Target, a bacterial quercetin dioxygenase-like cupin family protein: MPVVHGSTAPVFDLPNATFTGLASPSRGAKETCVWRTHVKPGAEPDEHSFDREEVVLAISGRAVALLDGVRHEIAAGDAVVIPAGTSFGLGNPYDEPFEAVAVLPVGATARMADGTTLVPAPAR

Starting antibody Fv: VH: QITLKESGPTLVKPTQTLTLTCTVSGFSLTKFDVNWIRQPPGKALEWLGVIEYDGDTDYNAAFMSRLTITKDNSKNQVVLTMNNMDPVDTATYYCARMPNQLGFETIDYWGQGTLVTVSS VL: DIQMTQSPSSLSASVGDRVTITCKASQDISDKLAWYQQKPGKAPKLLIYDAEFHFTGVPDRFSGSGYGTDFTFTISSLQPEDIATYFCQQNYGKPYTFGQGTKLEIK

The predicted pose of the binder on its target:
Amino acid sequence: MPVVHGSTAPVFDLPNATFTGLASPSRGAKETCVWRTHVKPGAEPDEHSFDREEVVLAISGRAVALLDGVRHEIAAGDAVVIPAGTSFGLGNPYDEPFEAVAVLPVGATARMADGTTLVPAPAR
Amino acid sequence: QITLKESGPTLVKPTQTLTLTCTVSGFSLTKFDVNWIRQPPGKALEWLGVIEYDGDTDYNAAFMSRLTITKDNSKNQVVLTMNNMDPVDTATYYCARMPNQLGFETIDYWGQGTLVTVSS
Amino acid sequence: DIQMTQSPSSLSASVGDRVTITCKASQDISDKLAWYQQKPGKAPKLLIYDAEFHFTGVPDRFSGSGYGTDFTFTISSLQPEDIATYFCQQNYGKPYTFGQGTKLEIK
């Protein structure tokens, strides 16, 4: 199925964010995963690293990206390129929601701060 | 190293209240959910309930009238309280971690469990 | 409540054998099934989540498959250290429910 409709896409609620799963292996993609990320006002970063490159495209609002602990302010229209192995977290210290699109290769694995590894739900 | 350890009495009399403490290490209770599960001897595991990172609770309807789960984030402790114990409640009781990171919602690390015997 | 029916209840196999355990849900649970290993006197360990994905550090000989109601857990080449009880758990809906377990022995 070449079209994944955002209105019926699966939603994954997290403490500080909501993911909307778009492109992934279970939804017809073979090489590239794409999901939407909604980051709540006041959200603290939840740092993790992938074994593959991730790209985050800012759609609306503002956020702070931590890349190996270094703060970068980002706004609508910006893109963040997160190299493989780089610790990354997205926070929203502002009072409006932040919306972004995440892009990740199929099969990429996250390593969390406690050393556990997992495949993100929207990427499955 | 992620650990969970259950502690409390191993023998309880019928009608008494059971209180078990789960002490966690290697993760924050403000970021992870903790579940309580039990296994009666020779029977399948039974999910009792969960206390979520934000303090919200959800209980198995079969137990909710006598079950309370609370926590103290600063002490790294989760407490199970179960009223009106009966011999059928004899079981090994486990606490277990459930992350909510990147949409991962599976119980990943368990405590070793503690056997609670309910008898006269 | 969603019932999980696991089979067989016990199983004896030789080192190097392929071992298969099945779990059947009483309703569609999508891919929301986990497999656990528990050795006597030890904490359960997560092996497989969301039907097919390996948890941290899980050897490649362990695998899972399935979607909907029928799920399979496989050990491709049984090792002596794999003696344990194995059980499935659905996390599609609360209350979370478990299979009865399969006691695996080496003959």

Binder residues are marked HC (heavy chain) or LC (light chain) and numbered sequentially along each chain; unmarked residues are the target's. At the site, CDR-H3 meets a largely hydrophobic patch formed by Phe19, His48, Met112, Leu118 and Pro120. CDR-H2 touches Pro15, while CDR-L2 lies along the stretch from Thr117 to Arg124. All structures here are predicted, and every binding outcome is computed from them rather than measured.

## HC L102F and HC E105R

What do HC L102F and HC E105R do to the predicted strength of the complex?

They strengthen it. In CDR-H3, HC Phe102 keeps the leucine's contacts, including a backbone hydrogen bond with Ala121, and also reaches Phe50. The ring may fill the patch better. HC Glu105 only grazes Asp13, and the arginine has no stable partner, though it may relieve charge repulsion. Neither edit is tested alone, and both enter the baseline, the best design so far.

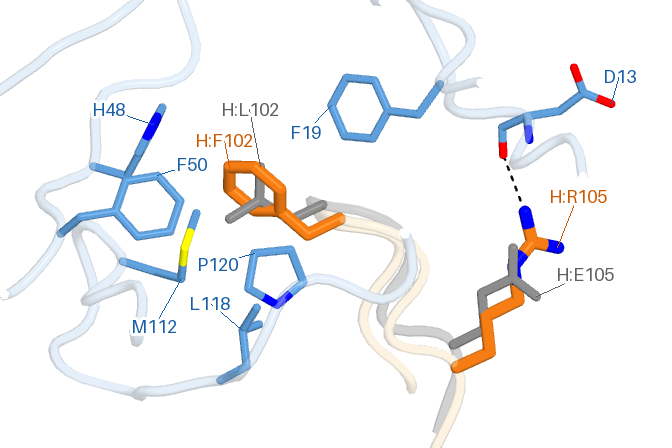
HC L102F and HC E105R with Asp13, Phe19, His48 and Phe50, showing old side chains in gray, new ones in orange and target residues in blue. Throughout, dashed lines are the polar contacts of just the one model drawn; the text counts only contacts that most of the models share.

## HC Y53Q and HC F102L

Is the mutant with HC Y53Q and HC F102L a stronger binder?

No, it is predicted to be weaker. HC Gln53 in CDR-H2 still touches Pro15, but HC Leu102 gives up Phe50, and LC Asp50 no longer rests against Arg124. Losing either aromatic ring could be responsible. The baseline stands.

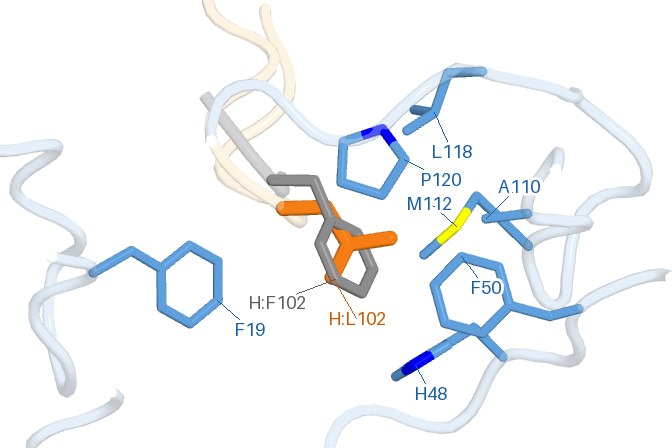
HC F102L among Phe19, His48, Phe50 and Met112.

## HC Y53I and HC F102I

Do HC Y53I and HC F102I make the antibody a weaker binder?

Yes, far weaker in the prediction. The baseline's rings meet Pro15 and the hydrophobic patch, respectively, and branched isoleucine may fit these surfaces poorly. The mutant cannot be placed reliably, however, so its contacts are unknown. Both edits are dropped.

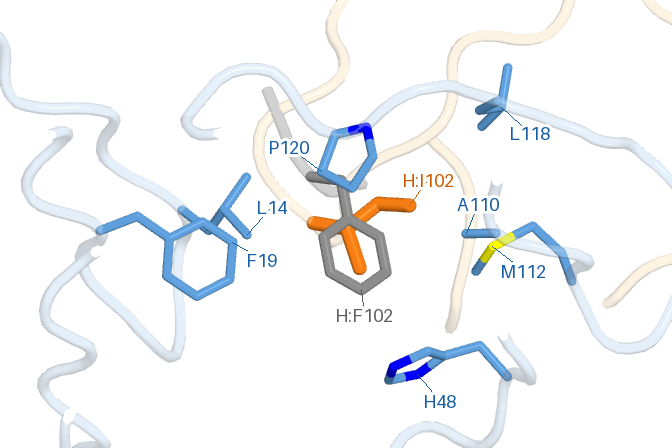
HC F102I with Phe19, His48, Met112 and Leu118.

## HC R105I and HC Y109K

Is binding lost with HC R105I and HC Y109K?

Yes, predicted binding declines sharply. HC position 105 has no lasting contact either way. At the end of CDR-H3, HC Tyr109 lies against Thr116, whereas the lysine does not, and LC Thr56 loses its packing there too. Uncovering Thr116 may outweigh a new contact between HC Phe102 and Ala110. Neither edit is kept.

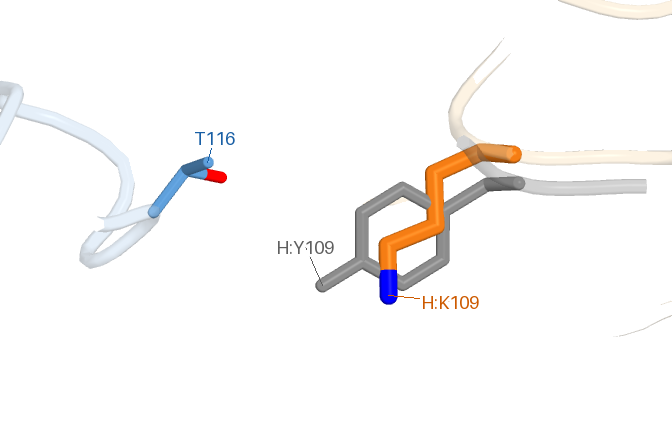
HC Y109K beside Thr116.

## HC F104W and HC R105Y

What is the expected effect of HC F104W and HC R105Y?

They are expected to diminish binding greatly. In CDR-H3, HC Trp104 meets Leu118 as phenylalanine does, and HC Tyr105 gains a hydrogen bond to the Asp13 backbone, while LC Thr56 slips off Thr116. These contacts hardly explain so large a drop; tryptophan may be too bulky. The baseline is unchanged.

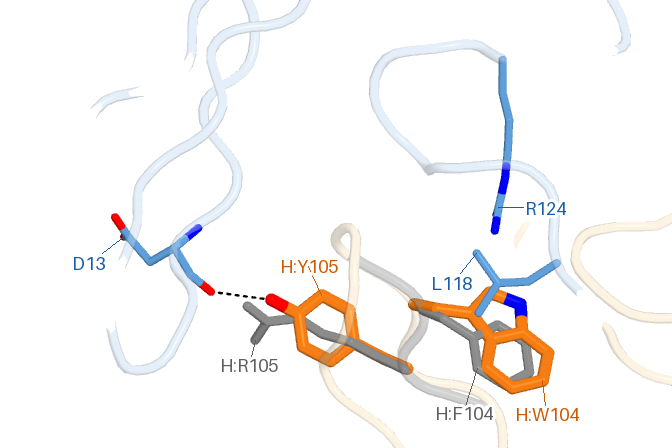
HC F104W and HC R105Y with Asp13, Leu118 and Arg124.

## HC R97Y and LC T56Y

Are HC R97Y and LC T56Y likely to harm binding?

Yes, the predicted harm is severe, and both are discarded. In the baseline, HC Arg97 of CDR-H3 forms a salt bridge with Asp114, while LC Thr56 of CDR-L2 touches Thr116 and hydrogen-bonds to Thr117. Tyrosine lacks the arginine's charge and may crowd the threonine's place, but there is no dependable structure of the mutant complex to check.

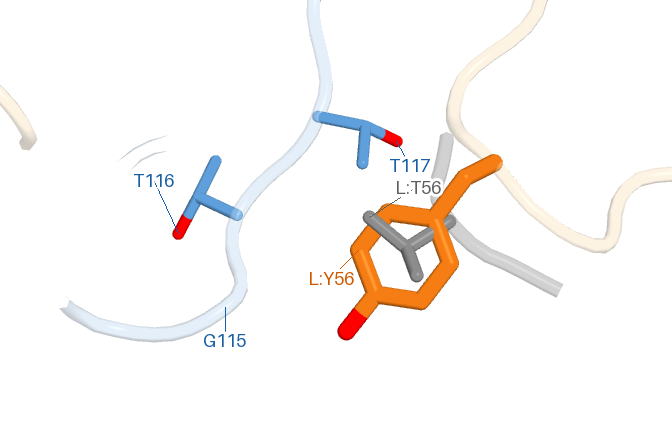
LC T56Y near Gly115, Thr116 and Thr117.

## HC M98Q and HC N100Y

What do HC M98Q and HC N100Y do to the strength of the complex?

They are predicted to strengthen it. Both lie in CDR-H3, where HC position 98 makes no steady contact before or after. HC Tyr100 meets Pro15 as asparagine does, perhaps more snugly, since aromatic rings stack well on proline. HC Phe102 also gains Ala110. The credit cannot be divided, and both edits join the baseline.

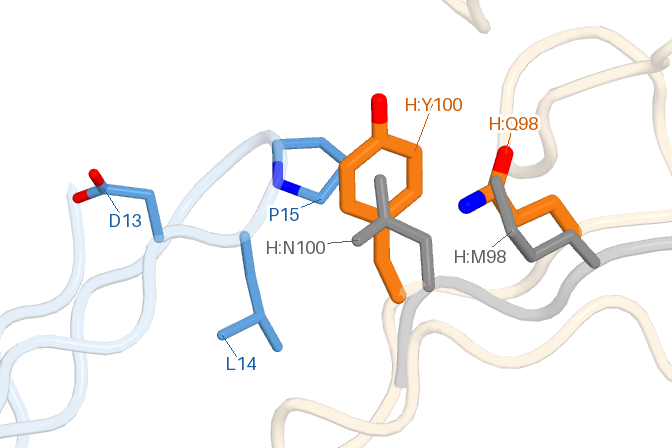
HC M98Q and HC N100Y with Asp13, Leu14 and Pro15.

## HC F102I and LC T56I

Is the mutant with HC F102I and LC T56I a stronger binder?

No, it is modelled as much weaker. It removes the ring from the hydrophobic patch, which in this baseline includes Trp35 and Ala110, and the hydroxyl available to Thr117. Either loss could matter, but the mutant's placement is too uncertain to tell. The baseline holds.

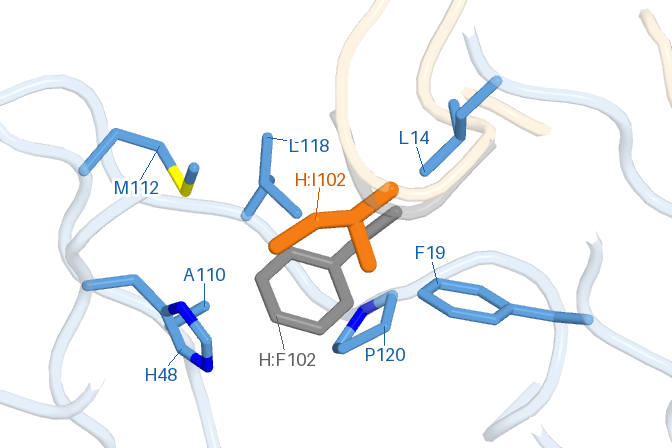
HC F102I facing Phe19, His48, Ala110 and Met112.

## HC Q101Y and HC F104V

Do HC Q101Y and HC F104V make this a weaker binder?

No, computed binding is about the same. In CDR-H3, HC Tyr101 keeps the glutamine's contact with Met112, spreads onto Thr116 and Leu118, and hydrogen-bonds to Asp114. Meanwhile, HC Val104 only brushes Leu118, HC Tyr109 leaves Thr116, and LC Lys32 nears the like-charged Arg124. Gains and losses may cancel, and neither edit is carried forward.

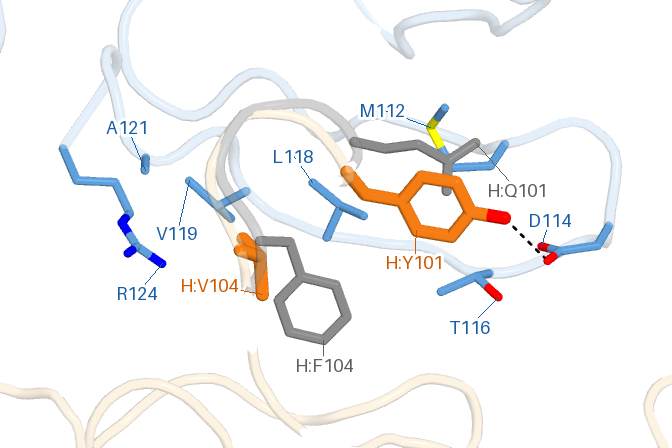
HC Q101Y and HC F104V with Met112, Asp114, Thr116 and Leu118.

## HC Q101N and HC F102I

Is binding lost with HC Q101N and HC F102I?

Yes, modelled binding falls steeply. HC Asn101 still touches Met112. HC Ile102 retains Phe19, Met112, Pro120 and the backbone bond with Ala121, but loses Trp35, His48, Phe50, Ala110 and Leu118. This suggests that isoleucine cannot span the patch, in line with the other mutants carrying it. The baseline stays.

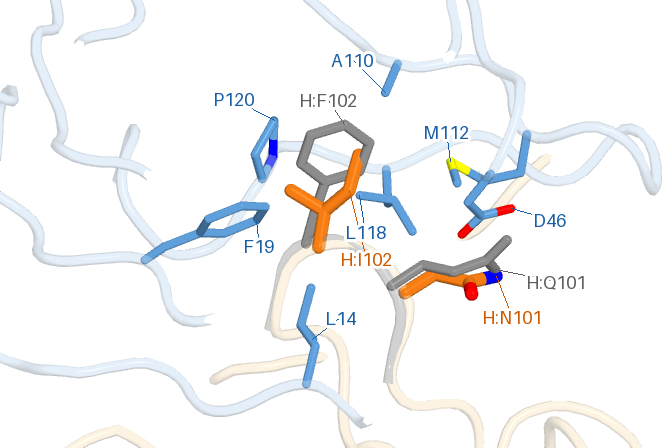
HC Q101N and HC F102I with Phe19, Ala110, Met112 and Pro120.

## HC Y53W and HC Q101W

What effect on binding is expected from HC Y53W and HC Q101W?

Essentially none is expected. HC Trp53 meets Pro15 just as tyrosine does. HC Trp101 extends from Met112 to Asp114, Thr116 and Leu118 and hydrogen-bonds to Asp46, but HC Tyr109 again loses Thr116. A large ring here may merely trade contacts with its neighbour. Neither edit is adopted.

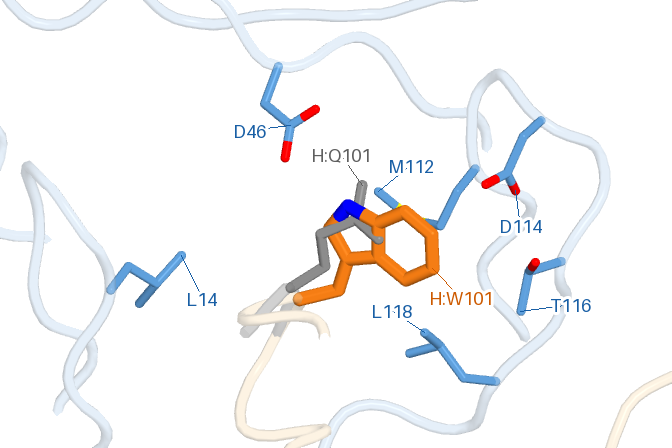
HC Q101W among Asp46, Met112, Asp114 and Thr116.

## HC Y109L and LC T56N

Are HC Y109L and LC T56N likely to be harmful?

Yes, weaker binding is predicted. LC Asn56 preserves the hydrogen bonds to Thr117 and adds contact with Thr116, whereas HC Leu109 loses the tyrosine's hold on Thr116. The missing ring seems the likelier cause, though it is not isolated. Both edits are set aside.

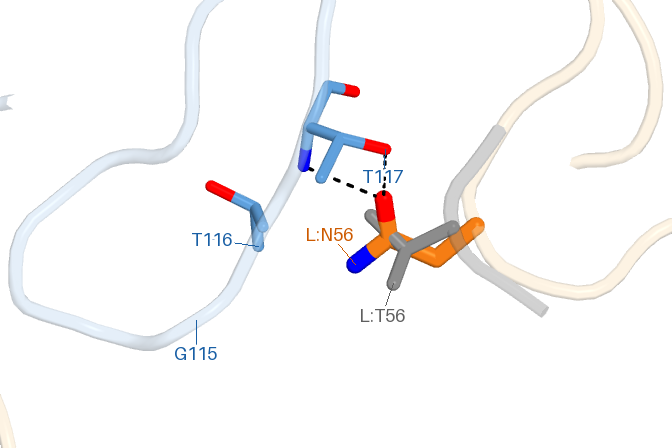
LC T56N beside Gly115, Thr116 and Thr117.

## HC Y100H and HC Q101M

What do HC Y100H and HC Q101M do to the computed strength of the complex?

They weaken it. HC His100 stays on Pro15, and HC Met101 keeps Met112 while adding Leu118, so the contacts do not explain the result. Histidine's smaller, more polar ring may cover proline less well. The baseline remains.

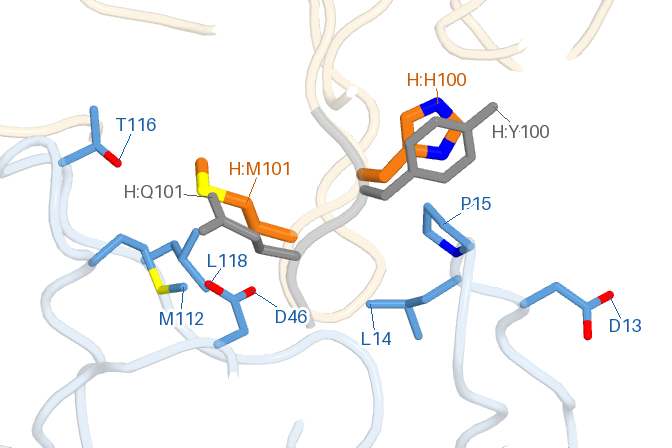
HC Y100H and HC Q101M with Pro15, Met112 and Leu118.

## HC K31Y and HC F104V

Is the mutant with HC K31Y and HC F104V a stronger binder?

Yes, it is predicted to be stronger. In CDR-H1, HC Lys31 has no stable partner, but tyrosine lies against Pro15 and hydrogen-bonds to Glu44, a setting that suits a ring with a polar tip. HC Val104 maintains contact with Leu118 this time. The tyrosine plausibly helps, though it is not tested alone. Both edits enter the baseline.

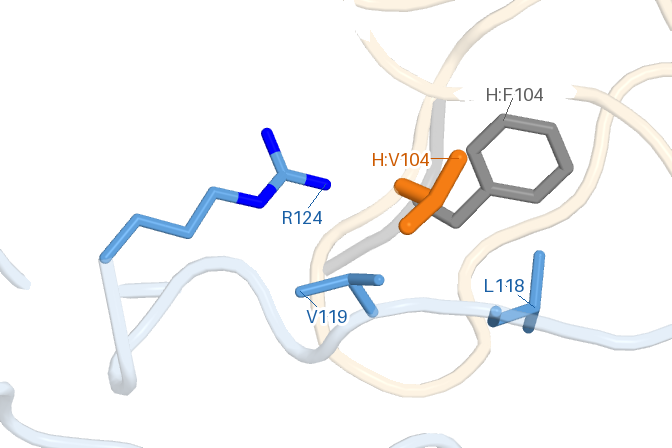
HC F104V with Leu118, Val119 and Arg124.

## HC Y100D and HC V104F

Do HC Y100D and HC V104F make the antibody a weaker binder?

Yes, it is predicted to be far weaker. HC Asp100 still meets Leu14 and Pro15, and HC Phe104 still meets Leu118. Elsewhere, HC Tyr31 loses Pro15, HC Gln101 its hydrogen bond to Asp46, and HC Phe102 its contact with Ala110. A charge against nonpolar residues may unsettle the surrounding loops. Neither edit is kept.

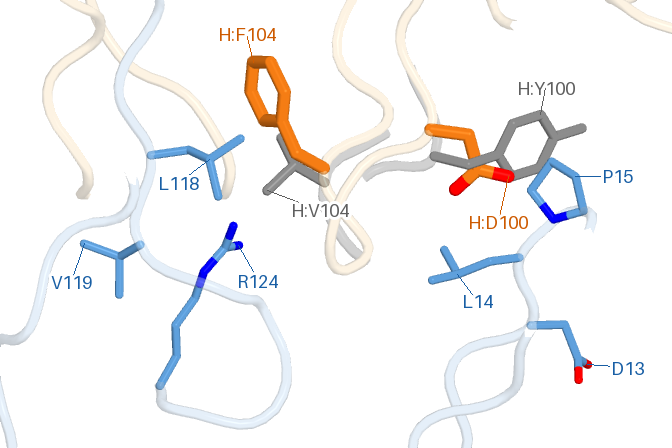
HC Y100D and HC V104F with Asp13, Leu14, Pro15 and Leu118.

## The final design

The best design carries HC K31Y, M98Q, N100Y, L102F, F104V and E105R. Its interface is confidently modelled, and its predicted binding is far better than the starting antibody's.

Final sequence: VH: QITLKESGPTLVKPTQTLTLTCTVSGFSLTYFDVNWIRQPPGKALEWLGVIEYDGDTDYNAAFMSRLTITKDNSKNQVVLTMNNMDPVDTATYYCARQPYQFGVRTIDYWGQGTLVTVSS VL: DIQMTQSPSSLSASVGDRVTITCKASQDISDKLAWYQQKPGKAPKLLIYDAEFHFTGVPDRFSGSGYGTDFTFTISSLQPEDIATYFCQQNYGKPYTFGQGTKLEIK

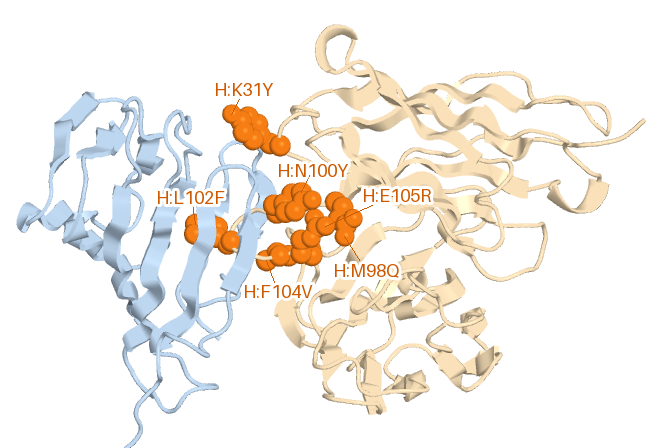
The final complex, with the target in pale blue, the binder in pale orange and side chains that differ from the start as orange spheres.

## What does this target want from a binder?

Because the edits come in pairs, preferences at single positions are inferred. The predictions favor phenylalanine at HC 102, spanning the patch around Phe19, His48, Phe50 and Met112 while its backbone bonds to Ala121. They also favor aromatic rings around Pro15: tyrosine at HC 31 and HC 100, and tyrosine or tryptophan at HC 53.

Around this core, the favored design keeps HC Tyr109 on Thr116, a small polar residue at LC 56 for Thr117, and salt bridges from HC Arg97 to Asp114 and LC Asp50 to Arg124. Valine suffices at HC 104 and glutamine at HC 101, where larger rings add contacts without evident gain.

The predictions disfavor mutants with isoleucine or leucine at HC 102, aspartate or histidine at HC 100, tryptophan at HC 104, no ring at HC 109, or bulky replacements at LC 56.